Interviewer: How does a small helical binder cover exposed hydrophobic side chains on a sheet while accommodating the acidic residues around them? That is the problem posed by this site on the ATP synthase epsilon chain from Aeromonadales.

The target sequence is: MDSISFHLDVISGVGSLYSGSVKSVRVTGSEGEMGIRYGHAPLLTTIKTGMVSLIDSQDKEDQIYLAGGVLEVQPDSVTILADTALRADDIDEAKAQEAIKNAKESIANHGTGDTDYAHALSRLADAMARLKVVETARNRRR

The starting minibinder is: SKVKRKAKRIARRILELFREAKKESGDDDEDSEDANKFLRTFAIALNKFMRKIGMPQDDAKLNGKDFSPEDAVDFLSDIISQ

Backbone model:
């Protein structure tokens, strides 16, 4: 028996990245992983840097990178309002790897200040999250 | 627009959850401060989203060093009433 579908919207400043029926949504963020299926209790939370994995009503998988936003869950729909959202297929792998290199250089050149170090670590974590989304999409694209 | 309608619904939901949390906090200062933190966090996040979709709000009070729960309620109420 197939899971019941619900509606998912993922919206960012550049427009709607996803709008359609899905069987499940999994949000992976800095605070852990959360799975959503039809009938999930109402929930409102923020998203930091993370990935959304979804399975549509045709059992096709997709991944969306998120860098900040709001997640709203209702029993029959989910809405994500994202600061930045990119579908994994759209992420330029070379640009993501270049961002990781630049973040590593910032850490290596970091002064003695704790604030500069923490900021450089945050940039590295964001760049690596972008790369992880690309790698996951490549492994699941078939 | 559908995006504006969704932002309004989420703003309403934030205020509803805030008011419920405040009512349940009673005299507990820690629970009341947790509710204020919730309200501030979501007001900032929603403001950031609204600016990115080209619908900036009057957010001068939210960009200060501190803002009150009342400032955040006013901000969210303005979104709802547009």
């Amino acid at each position: 028996m197939d899971s019941i579908s619900f509606h998912l919207d993922v919206i960012s400043g550049v427009g709607s990245l996803y709008s359609g029926s899905v069987k499940s949504v999994r949000v992976t963020g800095s605070e852990g992983e959360m799975g959503i299926r039809y009938g999930h209790a109402p929930l409102l939370t923020t998203i930091k840097t993370g990935m959304v994995s979804l399975i549509d009503s045709q059992d096709k998988e997709d991944q969306i990178y998120l860098a900040g936003g709001v997640l709203e869950v209702q029993p029959d729909s989910v809405t994500i309002l994202a600061d930045t959202a990119l579908r994994a297929d759209d992420i330029d792998e070379a640009k993501a790897q270049e961002a990781i290199k630049n973040a590593k250089e910032s850490i290596a050149n970091h002064g003695t200040g704790d604030t500069d170090y923490a900021h450089a670590l945050s940039r590295l974590a964001d760049a690596m999250a972008r790369l992880k989304v690309v790698e996951t999409a490549r492994n699941r694209r078939r | 627009s559908k995006v504006k309608r969704k932002a309004k619904r989420i703003a309403r939901r934030i205020l509803e959850l805030f008011r419920e949390a405040k009512k349940e906090s009673g005299d507990d200062d820690e629970d009341s401060e947790d509710a204020n933190k919730f309200l501030r966090t979501f007001a900032i996040a929603l403001n950031k989203f609204m600016r990115k979709i080209g619908m900036p709000q009057d957010d001068a009070k939210l960009n200060g060093k501190d803002f009150s729960p009342e400032d955040a309620v006013d901000f969210l109420s303005d979104i709802i009433s547009q």

Designer: Its first two helices lie against target I11, L44, V70 and L81, with target D9, E72 and D83 nearby. All structures and binding outcomes here come from computation rather than measurement.

Interviewer: Does V3->K make it a weaker binder?

Designer: Yes, it is predicted to be weaker. V3, in the first helix, rests on target I11. Lysine finds no steady partner and the pose changes, suggesting that this nonpolar contact helps position the binder.

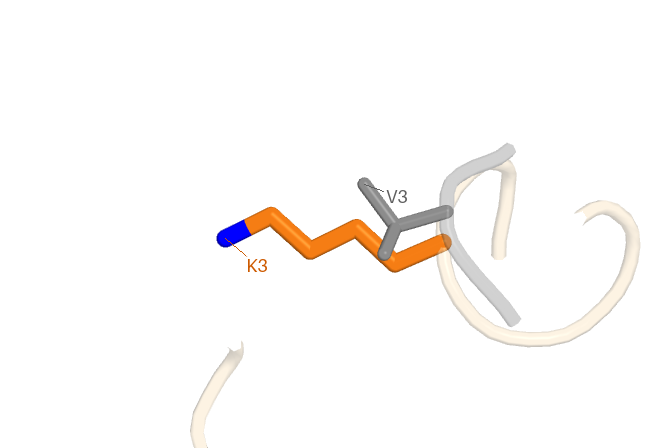
V3->K, with the old binder laid onto the new pose and no target residue close enough to draw; close-ups show old side chains in gray, new ones in orange and target residues in blue. Dashes in these pictures mark polar contacts in a single prediction; the text follows the consensus of the predictions, so the two can differ.

Interviewer: Does F38->W strengthen binding?

Designer: Yes, in the prediction it does. F38, in the second helix, only grazes target L44, whereas the larger indole packs against it, probably burying more nonpolar surface. Binder T41 also gains contact with target T46. This design becomes the parent sequence.

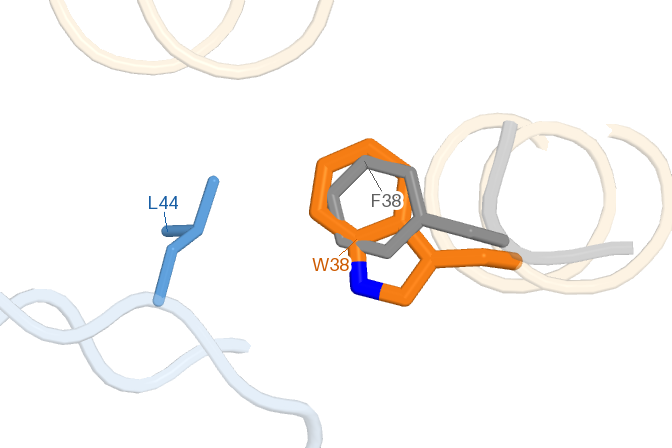
F38->W beside target L44.

Interviewer: Would the A45->H variant be a stronger or a weaker candidate?

Designer: Neither; it is modelled as equivalent. Histidine turns the second helix's faint contacts with target T46, G69 and V70 into packing, and binder K52 gains a hydrogen bond to the target D83 backbone. The extra contacts bring no clear benefit, so A45 stays.

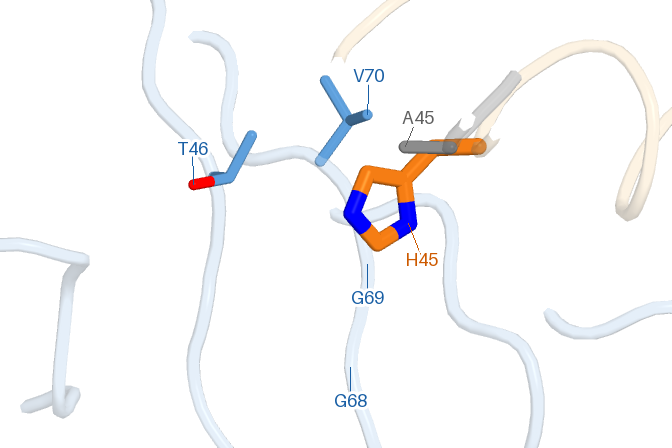
A45->H with target T46, G68, G69 and V70.

Interviewer: Explain what F42->Y does to binding.

Designer: It impairs predicted binding. F42, in the second helix, sits against target L44, T45, T46 and V70. Tyrosine adds hydrogen bonds to the L44 and T46 backbone but loses V70, while binder T41 loses target T46. The polar bonds apparently fail to repay the lost packing.

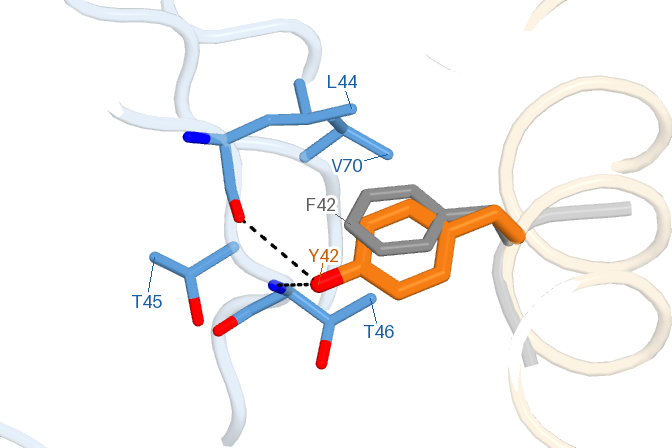
F42->Y among target L44, T45, T46 and V70.

Interviewer: Will the target be bound less tightly after F49->L?

Designer: Yes, far less tightly, the model predicts. F49 reaches from the second helix to target I11, S12 and L81. Leucine keeps L81 and picks up A82 but loses the other two. Despite new contacts elsewhere, the ring's reach seems hard to replace.

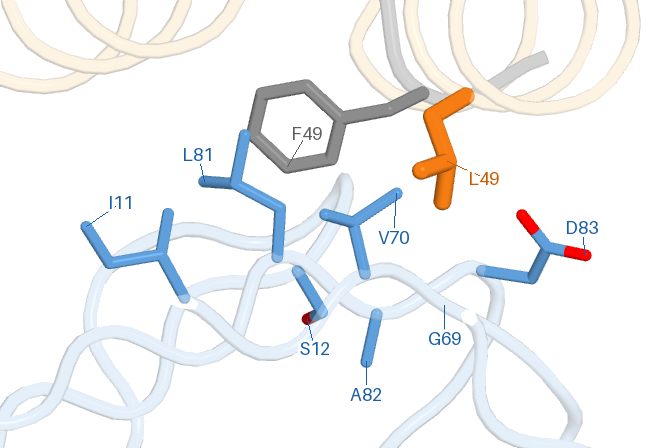
F49->L with target I11, S12, L81 and A82.

Interviewer: Does K6->F weaken the binder?

Designer: Yes, a large weakening is predicted. Both side chains pack from the first helix against target D9 and I11, but only lysine forms a salt bridge with D9. Losing that pairing is the likely cost, though binder T41 also leaves target T46.

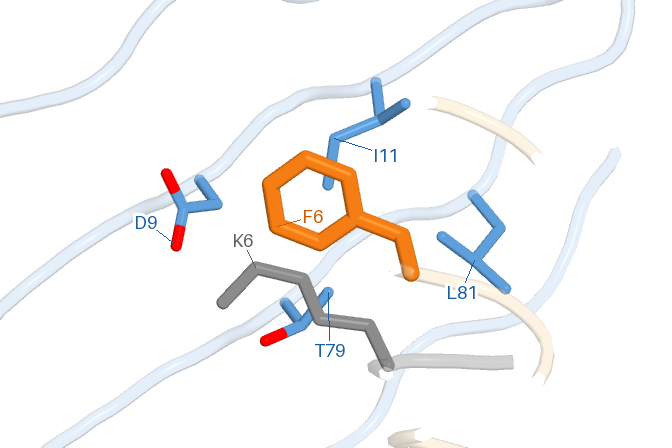
K6->F near target D9 and I11.

Interviewer: Does F49->Y strengthen binding?

Designer: No, computed binding gets much weaker. Phenylalanine nestles against target I11, S12 and L81, but with tyrosine the binder has no reliable placement, so there are no new contacts to interpret. Perhaps the hydroxyl lacks room or a polar partner.

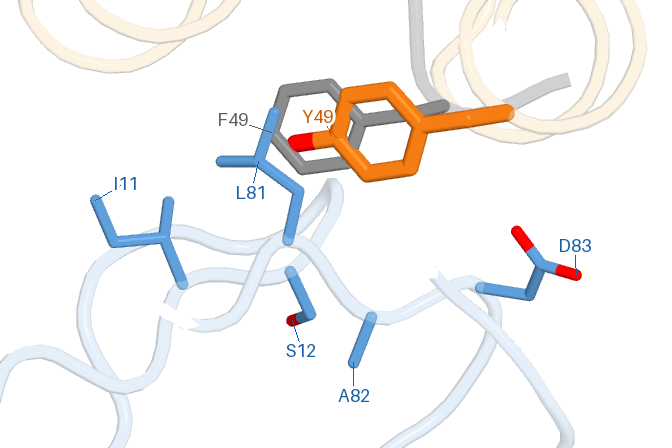
F49->Y with target I11, S12 and L81.

Interviewer: Would K52->M give a stronger or a weaker candidate?

Designer: Weaker, the prediction suggests. In the parent sequence, this second-helix lysine only brushes target G13, D83 and T84. Methionine still brushes G13 and D83, while binder T41 loses target T46. A positive charge near D83 may help even without a salt bridge.

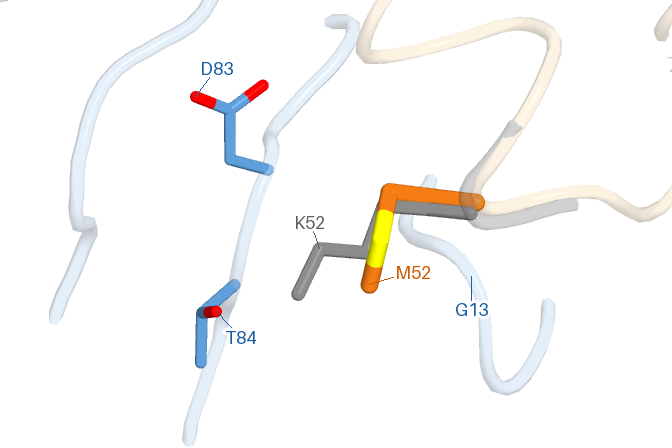
K52->M near target G13, D83 and T84.

Interviewer: What does F42->L do to binding?

Designer: It enhances modelled binding. Leucine keeps the ring's contacts with target L44, T45, T46 and V70. Binder W38 gains a hydrogen bond to the target L44 backbone, although binder R9 loses one to target T79. A smaller nonpolar side chain may let the helix settle better. The parent sequence now carries W38 and L42.

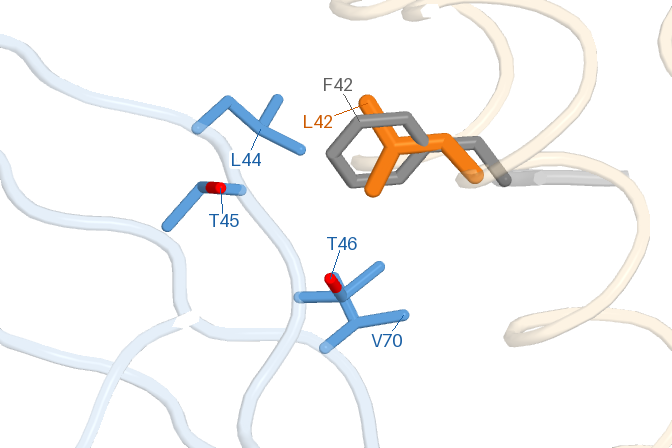
F42->L against target L44, T45, T46 and V70.

Interviewer: Will the target be held less tightly after K48->R?

Designer: No, about equally tightly by prediction. Lysine in the second helix hardly reaches target D83, while arginine packs against it and forms a salt bridge. Competition from water may limit that bridge's value. K48 stays.

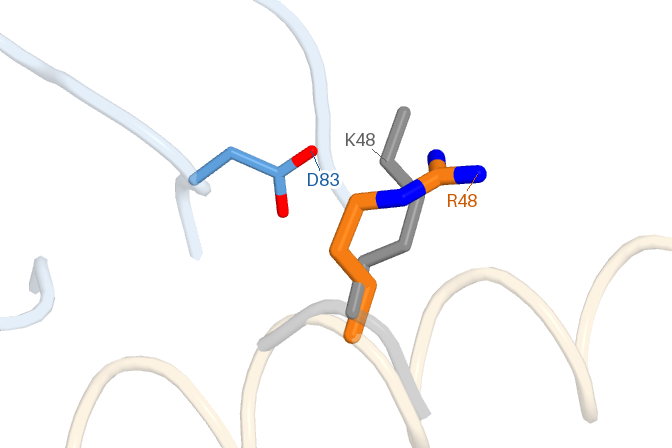
K48->R beside target D83.

Interviewer: Does V3->I make the binder weaker?

Designer: No, predicted binding is essentially unchanged. Isoleucine rests on target I11 just as valine does, preserving the nonpolar contact that lysine loses. The parent sequence keeps valine.

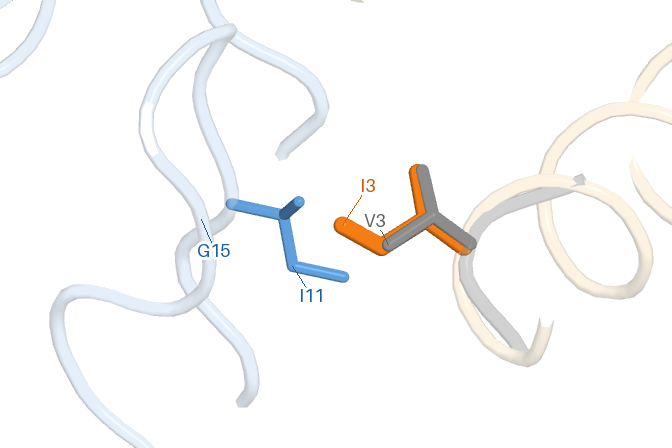
V3->I with target I11 and G15.

Interviewer: Does P56->K strengthen binding?

Designer: No, computed binding stays about the same. Neither residue in this binder loop touches the target steadily. Binder K48 gains a salt bridge to target D83 and binder I53 meets target G13, but the replacement is not kept.

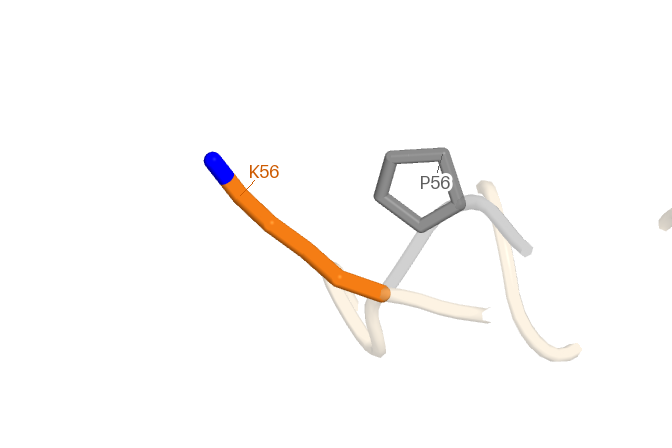
P56->K, with no target residue close enough to draw.

Interviewer: Would A7->D make a stronger or a weaker candidate?

Designer: Far weaker, according to the model. A7, in the first helix, lightly touches target L81, and with aspartate no dependable pose emerges. A carboxylate beside that hydrophobic residue may be costly to bury, or may disturb the binder's own helices.

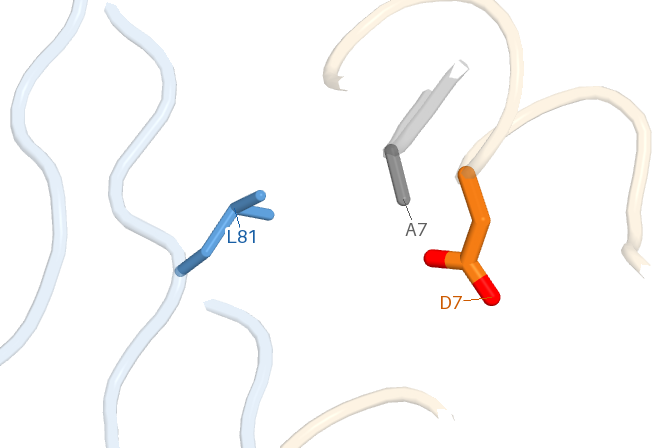
A7->D near target L81, with the variant laid onto the parent sequence's pose.

Interviewer: Explain the effect of D78->A.

Designer: It leaves predicted binding much as it is. Neither side chain at this third-helix position makes steady contact with the target, which probably explains the indifference. D78 stays.

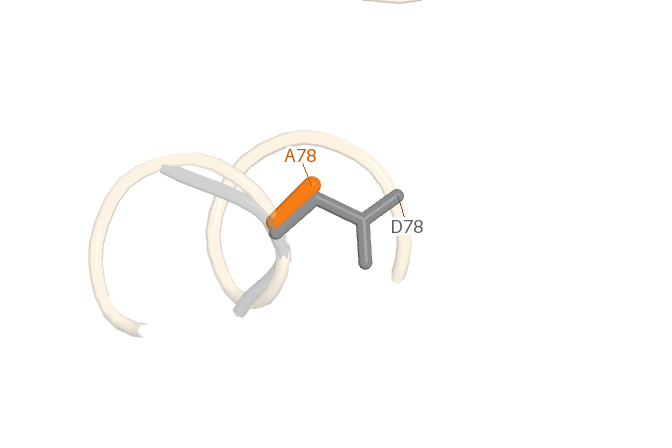
D78->A, with no target residue near enough to show.

Interviewer: Will the target be bound less tightly after S68->T?

Designer: No, the expected affinity is similar. This binder loop position has no lasting target contact with or without the extra methyl group, and serine remains.

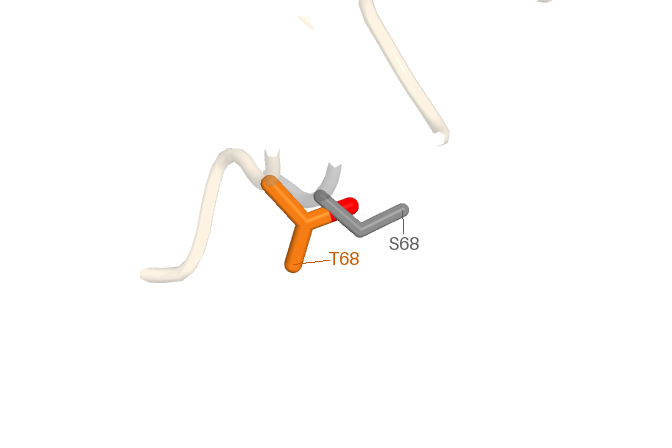
S68->T, with no target residue within drawing range.

Interviewer: Does I53->S weaken the binder?

Designer: No, modelled binding holds level. Isoleucine and serine both just skim target S12 and G13 from the second helix, so there is little packing to lose. Binder K48 again pairs with target D83 without evident gain. I53 stays.

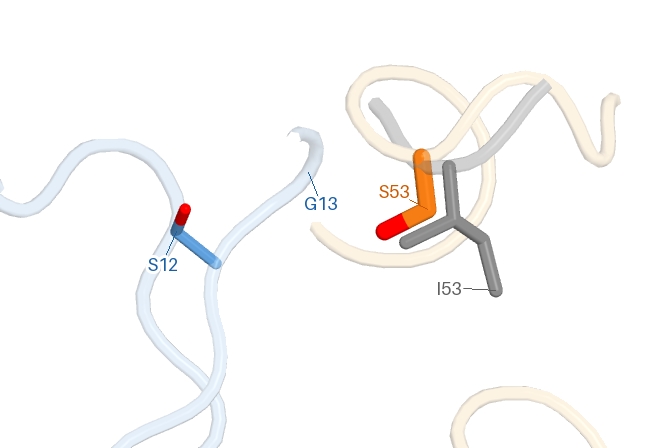
I53->S beside target S12 and G13.

Interviewer: Does L42->M strengthen binding?

Designer: No, it is predicted to stay about the same. Methionine keeps target L44, T45 and V70 while giving up T46. Either aliphatic side chain seems to suit this spot, and the parent sequence retains leucine.

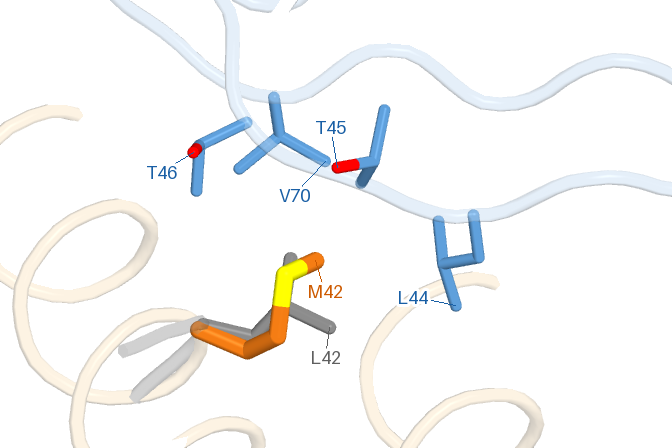
L42->M among target L44, T45, T46 and V70.

Interviewer: Would L46->Y be a stronger or a weaker candidate?

Designer: Weaker, the calculation indicates. Leucine in the second helix sits just at the reach of target V70 and L81. Tyrosine packs on L81, but binder K6 loses its packing on target I11, and binder R13 and I14 lose target L44. The bulky ring may displace the first helix.

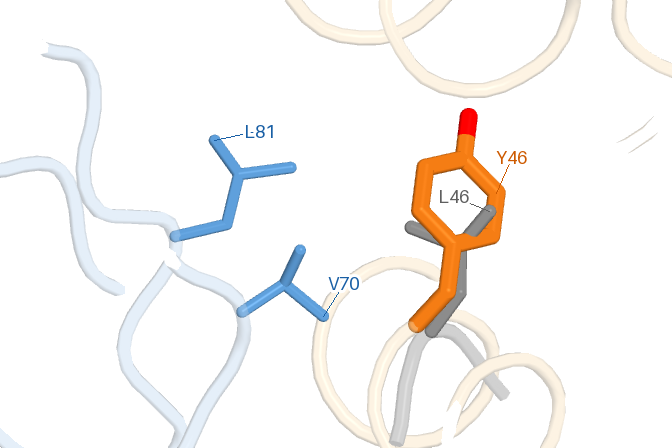
L46->Y with target V70 and L81.

Interviewer: Which design comes out best overall?

Designer: The one carrying F38->W and F42->L. It has a confidently modelled interface and is predicted to bind far better than the start.

Its sequence is: SKVKRKAKRIARRILELFREAKKESGDDDEDSEDANKWLRTLAIALNKFMRKIGMPQDDAKLNGKDFSPEDAVDFLSDIISQ

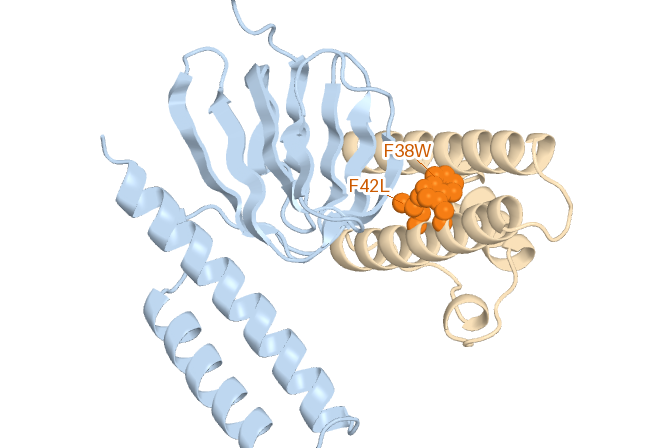
The final complex, with the target pale blue, the binder pale orange and the replaced side chains, W38 and L42, as orange spheres.

Interviewer: What does this target want from a binder?

Designer: The predictions favor well-fitted nonpolar side chains bordered by positive charges. On the binder's second helix, that means tryptophan at 38 beside target L44, leucine or methionine at 42 against target L44, T45 and V70, and phenylalanine at 49 spanning target I11, S12 and L81. On the first, they favor valine or isoleucine at 3 over target I11, and lysine at 6 paired with target D9. Lysine also fares better than methionine at binder position 52, near target D83. Binder I10, R13, I14 and L17 help cover target L44, and binder R9 pairs with target E72, though no replacement tests them.

The predictions disfavor charge at binder positions 3 and 7, at least as lysine and aspartate respectively, along with phenylalanine at 6, tyrosine at 42, 46 or 49, and leucine at 49. An extra hydrogen bond or salt bridge does not by itself improve predicted binding, and is a poor trade if existing packing is lost.